# Nanobody replacements against a bacterial DUF1330 domain-containing protein

Target, a bacterial DUF1330 domain-containing protein: MTAYWIAHVTIHDMQQYQEYMKLAPAAFQKYGAKFLARGGESVCVEGQAYQRHVIIEFPDLATAQQCYDSEEYKQARLAREGCADVMISFVEGLPTN

Starting nanobody, numbered sequentially rather than by an antibody scheme: EVQLVESGGGVVQPGGSLRLSCAASGFTLSKYEMYWYRQAAGIERELIAAIDANGKKYYVDSVKGRFTISRDNSENTMYLQMNSLRAEDTGLYYCARINLNGYAYSYDDLYIWGQGTLVTVSS

Here is the predicted structure of the unmutated complex.
């Protein structure tokens, strides 16, 4: 069942965050990710505000978890350490007909 | 068609100023993350400034206080005002927008790039 990687990010050091953006694609490509939203205009209407939002489609929850736990993503995660506030959730989608 | 066209580069003496322009077509510039990069000979492109979709501005330390990123929504154009230029600022300056293709994974495909405008700072 399709699953979604939903990320909320506030970047404190954009130069360092670019190193994460250089490394992360290897993981996403390996696990068949499809970006549905990536840093577009956003409006926080309620709750904690974040600067940047990403929605990524994966084939299922297990694949999203494998991507996050992959060596490729671990290297990318190290590159963003300390330069951004990050909240990532994986959410299973509704069944398709 | 999405296009970015840089202009305003030239030859200037140390301490001088230039204003670069990035004219956008095919999209509304203010709705996206936008970037200025520069590339010196033999070096990879380096980020120098960014403005996000919410209008927040970012600068790398080497240009803080000297460069100012801005945009004019009525002209669909982003600018880089460069003051107190130094020899180390010499290079090809690119503007870029984040690539919206959901399958653009590689770093080379992360952005849509302009063609660049050359800035030379020399005596």
């Amino acid at each position: 069942m399709t699953a979604y990687w939903i990320a909320h990010v506030t970047i404190h050091d954009m130069q360092q965050y670019q190193e994460y953006m250089k490394l992360a694609p290897a993981a996403f490509q390996k696990y068949g990710a499809k970006f549905l939203a990536r840093g577009g205009e956003s409006v926080c209407v309620e709750g904690q505000a974040y600067q940047r939002h990403v929605i990524i489609e994966f084939p299922d929850l297990a694949t999203a978890q494998q991507c996050y736990d992959s060596e490729e993503y671990k290297q990318a995660r190290l590159a963003r350490e300390g330069c951004a506030d990050v909240m990532i959730s994986f959410v299973e989608g509704l069944p398709t007909n | 068609e999405v296009q970015l066209v840089e202009s305003g580069g030239g030859v200037v003496q140390p301490g001088g100023s230039l204003r670069l322009s990035c004219a956008a077509s095919g999209f509304t510039l203010s709705k996206y993350e936008m970037y200025w990069y520069r590339q010196a000979a033999g070096i990879e492109r380096e980020l120098i400034a960014a403005i996000d979709a919410n209008g927040k501005k970012y600068y790398v330390d080497s240009v803080k206080g000297r460069f100012t990123i801005s945009r004019d929504n009525s002209e669909n154009t982003m600018y880089l005002q460069m003051n107190s230029l130094r020899a180390e600022d010499t290079g090809l300056y690119y503007c870029a927008r984040i690539n919206l293709n959901g399958y653009a994974y590689s770093y080379d495909d992360l952005y849509i790039w302009g063609q660049g405008t050359l800035v030379t700072v020399s005596s």

Every structure and binding outcome here comes from computation, and none from experiment.

## Design 1: Tyr58Asn, Asn101Asp, Tyr103Gln

Tyr58Asn in CDR2, with Asn101Asp and Tyr103Gln in CDR3, is predicted to be neutral. Asn58 keeps the tyrosine's contact with target Met14 and hydrogen bond to Gln51, and adds a bond to the Ile11 backbone. Binder residue 101 still bonds to target Arg38 through its backbone, and residue 103 still lies against target Lys34. These preserved contacts may explain the tolerance. The starting sequence remains the working design.

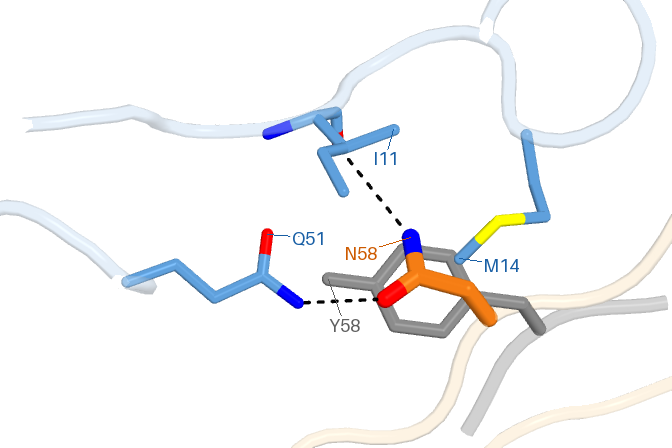
Tyr58Asn beside target Ile11, Met14 and Gln51, with the old side chain gray, the new one orange and target residues blue. Each close-up shows one of several predicted models, with close polar atoms joined by dashes; a bond that most other predictions lack is treated as absent in the text.

## Design 2: Leu100Pro, Ala104Gly

With Leu100Pro and Ala104Gly in CDR3, predicted binding is stronger. Pro100 grazes target Phe35, whereas leucine has no stable contact. Gly104 brushes target Gln29 and gives up alanine's backbone hydrogen bond to Arg38. Binder Asn101 and Gly102 also lose backbone bonds, to target Arg38 and Phe35 respectively. The contacts do not explain the gain; rigid proline and flexible glycine may together favor a different loop shape. Both enter the working design.

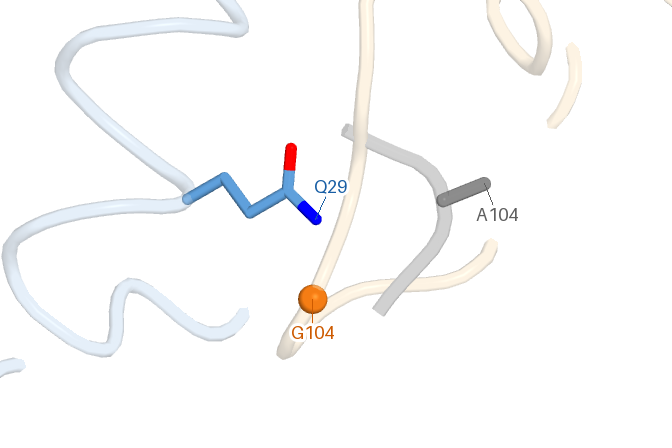
Ala104Gly near target Gln29, with the old binder overlaid on the new pose.

## Design 3: Tyr35Arg, Gly104Ala

Tyr35Arg in CDR1 and the reversion Gly104Ala make predicted affinity fall sharply. In the working design, Tyr35 lightly contacts target Gln18 and Met21. The variant cannot be placed reliably, so its contacts are unknown. A charge near methionine or a stiffer CDR3 could be responsible, and neither replacement is kept.

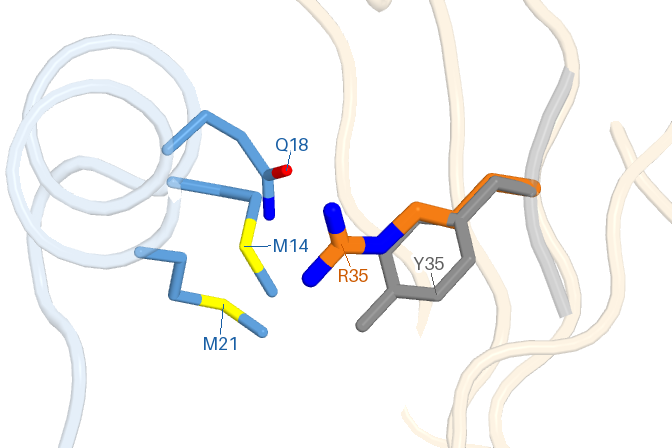
Tyr35Arg overlaid on the earlier pose, near target Met14, Gln18 and Met21.

## Design 4: Asn54Arg, Tyr105Phe, Tyr107Phe

The design carrying Asn54Arg, Tyr105Phe and Tyr107Phe is predicted to bind worse. In CDR2, Asn54 hydrogen-bonds to target Ser42 and its backbone, whereas arginine only skims Gln51. In CDR3, Phe105 adds target Phe28 and Gln29 to the tyrosine's Pro25 and Phe35 contacts, and Phe107 stays against target Lys22. The binder shifts, gaining contacts through CDR1 but losing the packing of its Glu33 on target Gly39 and Arg52 and its Ala53 on target Gly40. The working design stands.

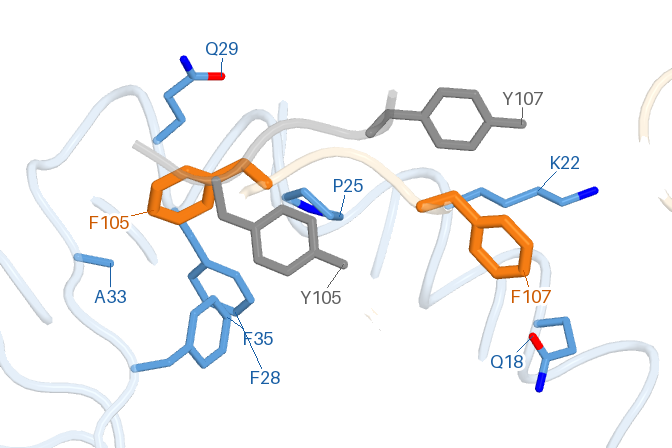
Tyr105Phe and Tyr107Phe with target Lys22, Pro25, Phe28, Gln29 and Phe35.

## Design 5: Asn54Arg, Tyr103Asp

Pairing Asn54Arg with Tyr103Asp gives a large predicted loss. Arginine again forfeits the hydrogen bonds to target Ser42, and binder Ala53 leaves target Gly40, suggesting that a long side chain fits poorly beside this target loop. Asp103 exchanges tyrosine's packing against target Ala33 for a faint contact with Phe35. Both are dropped.

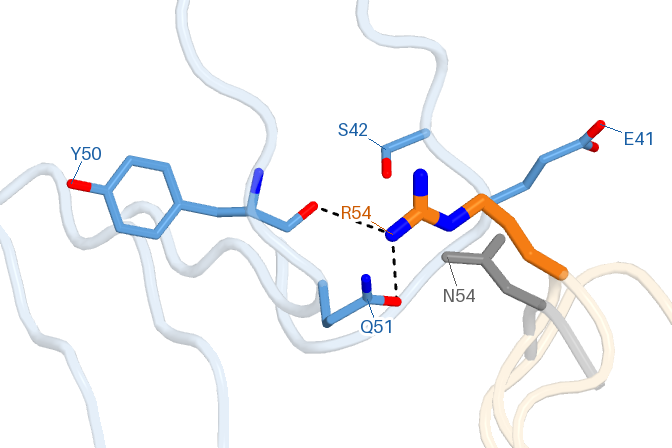
Asn54Arg among target Glu41, Ser42, Tyr50 and Gln51.

## Design 6: Tyr105Leu, Leu110Tyr

After Tyr105Leu and Leu110Tyr in CDR3, predicted binding is weaker. Leu105 only grazes target Gln29, abandoning Pro25 and Phe35. Residue 110 moves from target Met21 to Pro25 and Arg38, and binder Tyr111 loses its hydrogen bond to target Gln18. A new backbone bond from binder Asp61 to target Gln15 apparently does not compensate, and the pair is set aside.

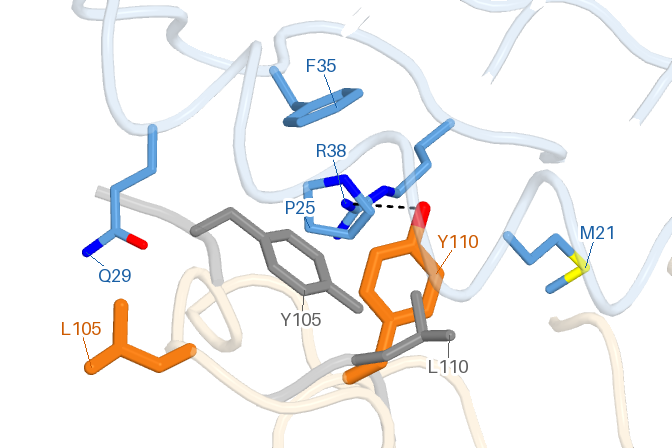
Leu110Tyr and Tyr105Leu with target Met21, Pro25, Gln29, Phe35 and Arg38.

## Design 7: Gly102Tyr, Ser106Gly

Together, Gly102Tyr and Ser106Gly are predicted to be deleterious. Tyr102 rests on target Pro25, where glycine only brushes Phe35. Residue 106 trades light contacts with target Pro25 and Gln29 for a marginal one with Lys22. These contacts offer no clear cause, though a glycine at 106 might loosen CDR3. The working design is unchanged.

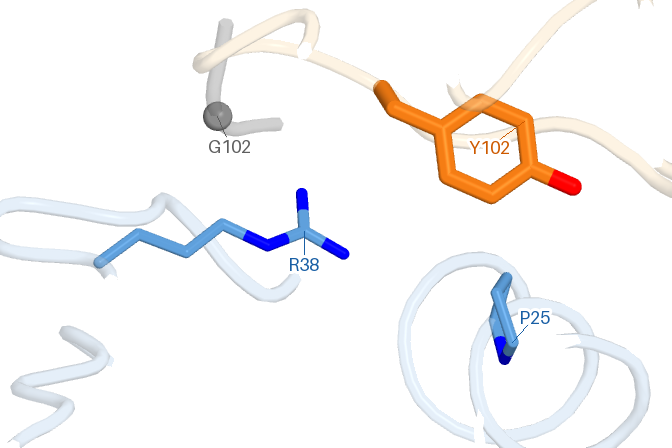
Gly102Tyr near target Pro25 and Arg38, with the old binder overlaid on the new pose.

## Design 8: Glu33Asp, Asp52Arg

With Glu33Asp in CDR1 and Asp52Arg in CDR2, predicted affinity falls steeply, and no reliable pose emerges. In the working design, Glu33 lies against target Gly39 and forms a salt bridge with target Arg52, while binder Asp52 skims target Gln51. A shorter acid may not reach its partner, and the added arginine may repel the target's. Neither is retained.

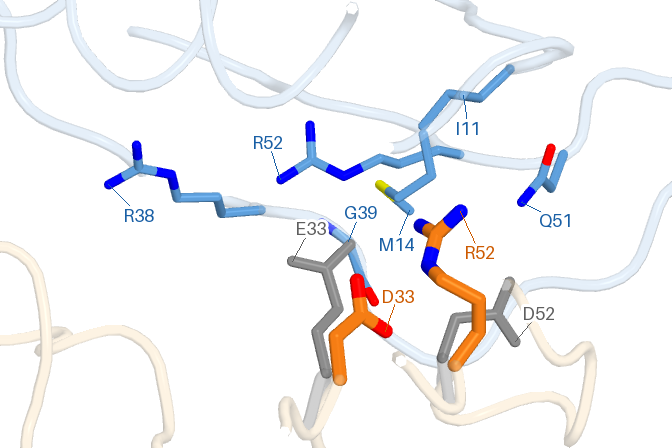
Asp52Arg and Glu33Asp overlaid on the earlier pose, near target Gly39, Gln51 and Arg52.

## Design 9: Asn101Glu, Tyr103Asp, Tyr105Phe

Asn101Glu, Tyr103Asp and Tyr105Phe bring a predicted loss. Neither new acid finds a lasting partner, so the light touch of binder Asn101 on target Phe35 and the packing of binder Tyr103 on target Ala33 disappear. Phe105 leaves target Pro25 but covers Phe28, Gln29, Ala33 and Phe35. That broader contact seems insufficient, and the set is discarded.

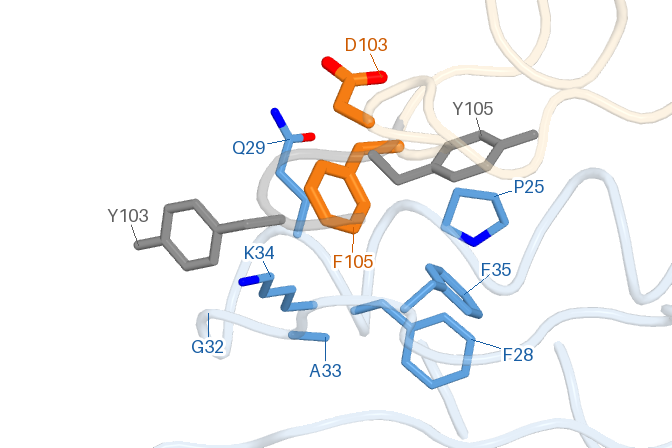
Tyr105Phe and Tyr103Asp with target Pro25, Phe28, Gln29, Ala33 and Phe35.

## Design 10: Tyr58Gln, Ser106Leu, Tyr107Trp

Tyr58Gln, Ser106Leu and Tyr107Trp leave predicted binding about the same. Gln58 keeps target Met14 and Gln51, and adds packing against Ile11 and a hydrogen bond to its backbone. Leu106 and Trp107 make no stable contact, giving up the tyrosine's hold on target Lys22. Elsewhere, the binder gains a bond to target Gln15 and loses those to Gln18. Gains and losses plausibly cancel, and the working design stays.

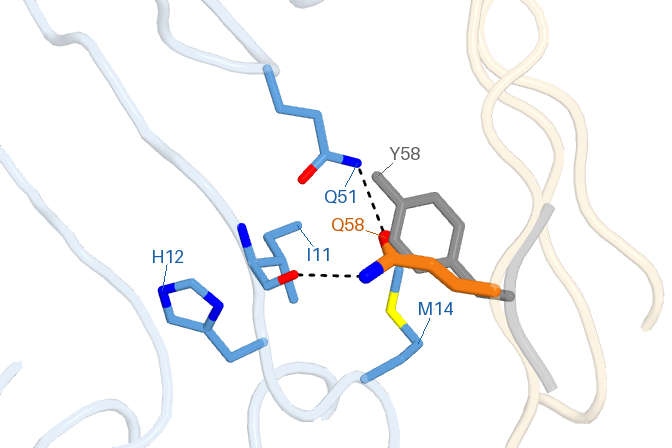
Tyr58Gln beside target Ile11, His12, Met14 and Gln51.

## Design 11: Asn54Tyr, Tyr105Leu

With Asn54Tyr and Tyr105Leu, the nanobody is predicted to bind much worse. Tyr54 preserves the hydrogen bonds to target Ser42 and leans on Gln51, yet binder Glu33 and Ala53 lose their packing against target Gly39, Gly40 and Arg52. Bulk at 54 may therefore disturb its neighbors even when the bonds survive. Leu105 also swaps target Pro25 and Phe35 for Gln29. Neither carries forward.

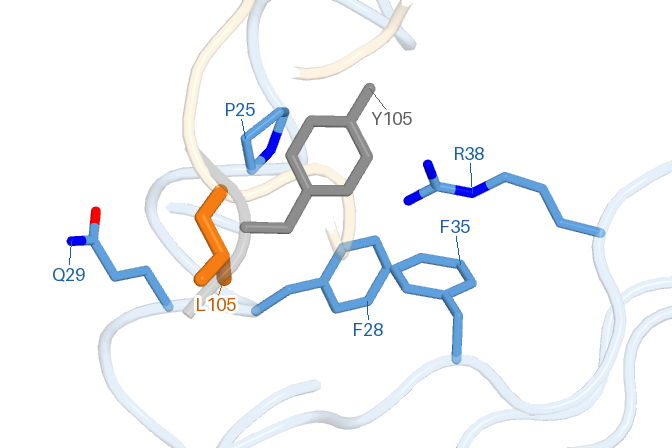
Tyr105Leu with target Pro25, Phe28, Gln29, Phe35 and Arg38.

## Design 12: Tyr105Ile, Tyr111Val

Tyr105Ile and Tyr111Val weaken predicted binding. Ile105 just reaches target Gln29 instead of covering Pro25 and Phe35. Val111, short and lacking a hydroxyl, cannot reproduce tyrosine's hydrogen bond to target Gln18. These losses may outweigh a new backbone bond from binder Gly102 to target Arg38. Both replacements are dropped.

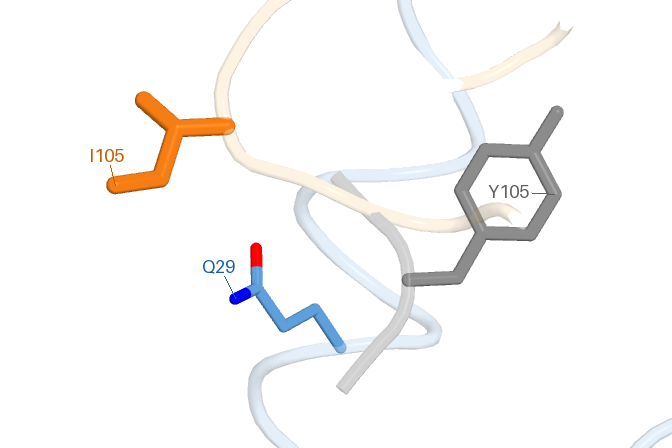
Tyr105Ile near target Gln29, with the old binder overlaid on the new pose.

## Design 13: Tyr103Asn, Tyr105Phe, Tyr107Phe

Under Tyr103Asn, Tyr105Phe and Tyr107Phe, predicted affinity falls. Asn103 loses target Ala33, Phe105 meets target Gln29 in place of Pro25 and Phe35, and Phe107 retains target Lys22. Binder Asn99 also loses its backbone bond to target Arg38, so CDR3 appears less well seated. The working design holds.

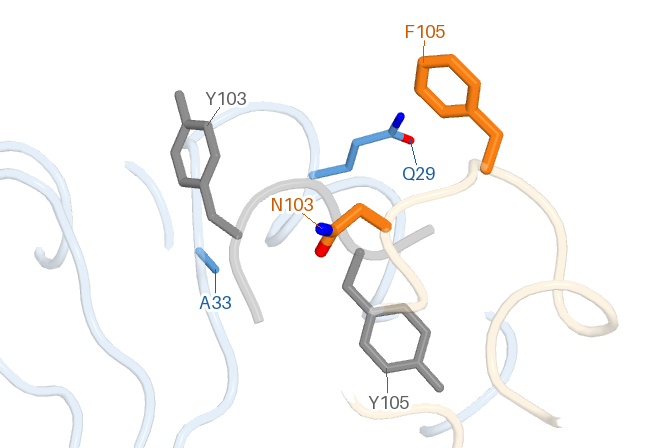
Tyr105Phe and Tyr103Asn near target Gln29 and Ala33, with the old binder overlaid on the new pose.

## Design 14: Tyr103Asp, Tyr105Phe, Tyr111Phe

The combination of Tyr103Asp, Tyr105Phe and Tyr111Phe is predicted to be deleterious. Asp103 leaves target Ala33, Phe105 moves to target Gln29, and binder Asn99 again loses its bond to target Arg38. Without a hydroxyl, Phe111 sits against target Met21 rather than bonding to Gln18. The backbone of binder Leu47 picks up that glutamine, apparently without making up the difference. Nothing is kept.

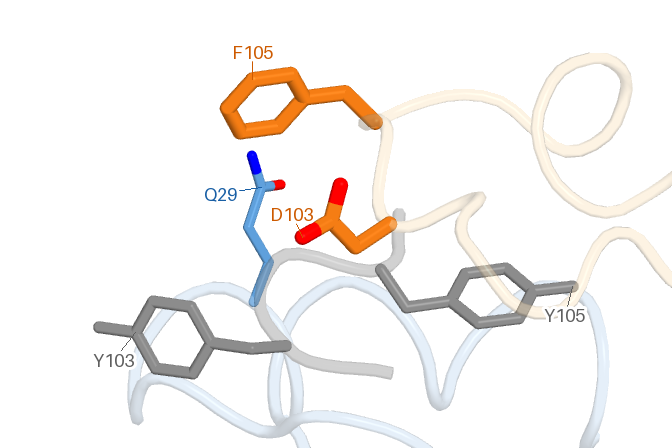
Tyr105Phe and Tyr103Asp near target Gln29, with the old binder overlaid on the new pose.

## Design 15: Lys31Asp, Asn54Leu, Pro100Leu

Lys31Asp, Asn54Leu and Pro100Leu make predicted binding far weaker, with no trustworthy pose. Binder Lys31, in CDR1, lies near target Glu41, which could repel an aspartate. A leucine side chain at 54 cannot hydrogen-bond to target Ser42, and removing binder Pro100 may relax CDR3. Their effects cannot be separated, and all are discarded.

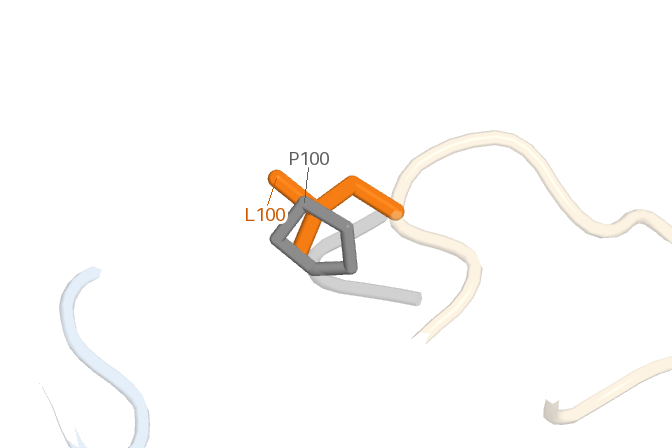
Pro100Leu overlaid on the earlier pose, with no target residue close enough to draw.

## Design 16: Gly102Tyr, Tyr103Asp, Tyr105Ala

Gly102Tyr, Tyr103Asp and Tyr105Ala bring a predicted gain. Where glycine only brushes target Phe35, Tyr102 lies against target Lys22 and Pro25 and hydrogen-bonds to the Lys22 backbone. Residue 103 moves from target Ala33 to Gln29. Ala105 has no lasting contact, and binder Asn99 loses its bond to target Arg38.

Gly102Tyr and Tyr103Asp both appear in earlier predicted losses, so context seems to matter. Shrinking residue 105 may free the helix surface around target Pro25 for the new ring, although no design isolates this. All three join the working design.

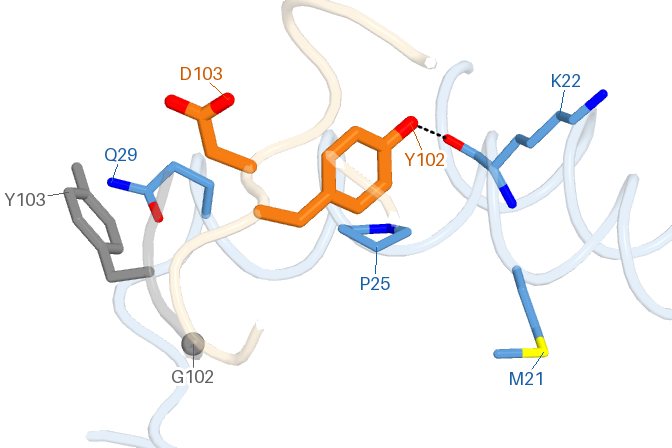
Tyr103Asp and Gly102Tyr near target Lys22, Pro25 and Gln29, with the old binder overlaid on the new pose.

## Design 17: Asn54Arg, Ala105Phe, Tyr107Phe

With Asn54Arg, Ala105Phe and Tyr107Phe, predicted affinity falls far below that of the new working design. Arg54 contacts target Gln51 but loses asparagine's hydrogen bonds to Ser42 and the Gln51 backbone. Phe105 covers target Pro25, Phe28, Gln29 and Phe35, and Phe107 adds target Met21. However, the binder shifts, its Glu33 and Ala53 lose packing, and its Tyr102 no longer bonds to target Lys22. Extra nonpolar contact seems a poor exchange, and the set is dropped.

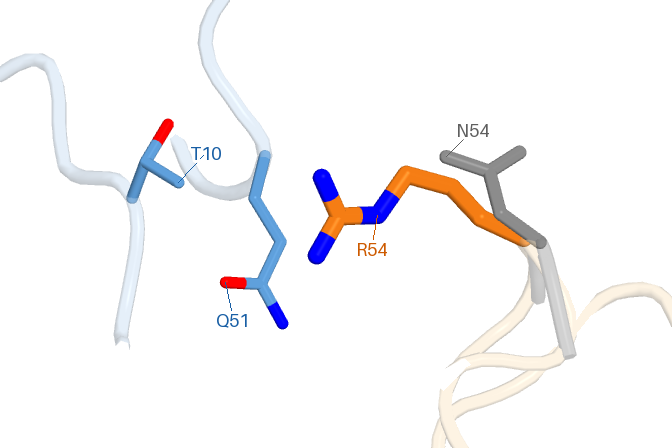
Asn54Arg near target Thr10 and Gln51, with the old binder overlaid on the new pose.

## Design 18: Tyr107Phe, Tyr111Phe

Tyr107Phe and Tyr111Phe are predicted to be strongly deleterious, although they remove only hydroxyls. Phe107 stays on target Lys22, while Phe111 trades the hydrogen bond to target Gln18 for contact with Met21. The binder repositions and gains framework backbone bonds to target Gln15 and Gln18, but its Tyr37 loses Gln18 and its Tyr102 leaves Lys22. The contacts point toward the Tyr111 hydroxyl, though it is not tested alone. Both tyrosines stay.

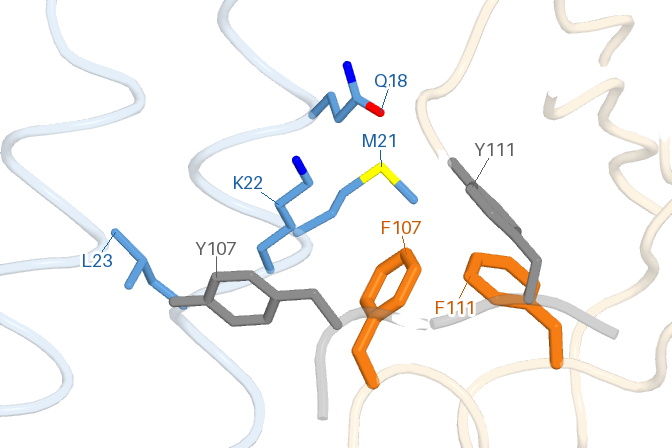
Tyr107Phe and Tyr111Phe with target Gln18, Met21, Lys22 and Leu23.

## Design 19: Lys56Tyr, Tyr102Leu, Gly104Trp

Lys56Tyr, Tyr102Leu and Gly104Trp produce a large predicted loss. In CDR2, Tyr56 contacts target Gln51 without lysine's hydrogen bond. Leu102 moves from target Lys22 and Pro25 to Lys34 and Phe35. Where glycine only skims the helix, Trp104 covers target Pro25, Phe28, Gln29 and Phe35, with a backbone bond to Gln29. The pose changes and binder Asp103 and Leu110 lose their packing, perhaps because the large ring displaces CDR3. None is adopted.

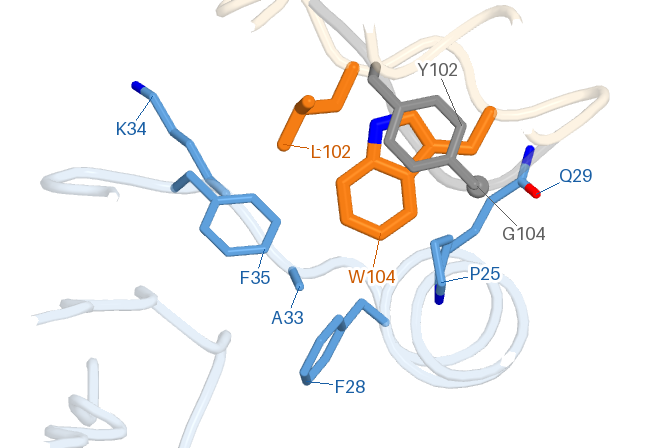
Gly104Trp and Tyr102Leu near target Pro25, Gln29, Lys34 and Phe35, with the old binder overlaid on the new pose.

## Final design: Leu100Pro, Gly102Tyr, Tyr103Asp, Ala104Gly, Tyr105Ala

Design 16, which includes the replacements of design 2, is the best overall. It is predicted to bind far better than the start, and its interface is modelled with moderate confidence.

Final sequence: EVQLVESGGGVVQPGGSLRLSCAASGFTLSKYEMYWYRQAAGIERELIAAIDANGKKYYVDSVKGRFTISRDNSENTMYLQMNSLRAEDTGLYYCARINPNYDGASYDDLYIWGQGTLVTVSS

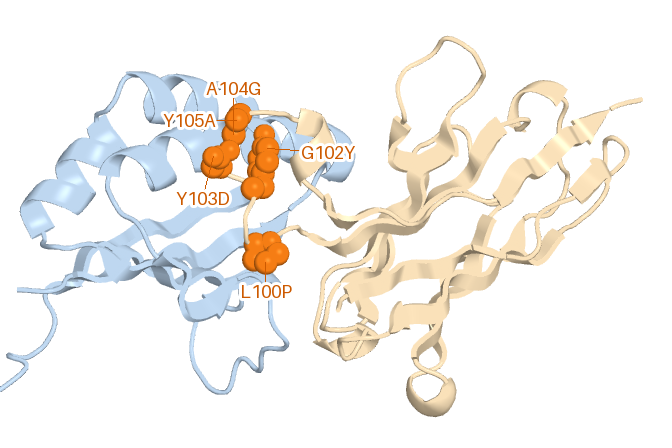
The final complex, with the target pale blue, the binder pale orange and side chains that differ from the start as orange spheres.

Around target residues 40 to 42, Gln51 and Arg52, the predictions favor complementary charges and compact side chains. Binder Lys31 and Glu33 form salt bridges with target Glu41 and Arg52, small Ala53 fits against target Gly40, and Asn54 and Lys56 supply hydrogen bonds to target Ser42 and Gln51. Binder position 58, against target Met14, tolerates tyrosine, asparagine or glutamine.

Along the target's helical surface, they favor tyrosines supported by nonpolar packing. Binder Tyr37 and Tyr111 bond to target Gln18, and binder Tyr102 and Tyr107 lie against target Lys22. Binder Leu47, Val60 and Leu110 cover target Met14, Gln15 and Met21, while binder Ile98 meets Arg38 on a target strand. The preferred CDR3 combines Pro100 and Gly104 with Tyr102, Asp103 and a small Ala105.

All of this evidence comes from combined replacements. With that caveat, the predictions disfavor bulky or nonpolar residues at binder position 54, disturbing the CDR1 salt bridges, removing the Tyr111 hydroxyl, and adding large rings at 104 or 105 at the expense of Tyr102's contacts.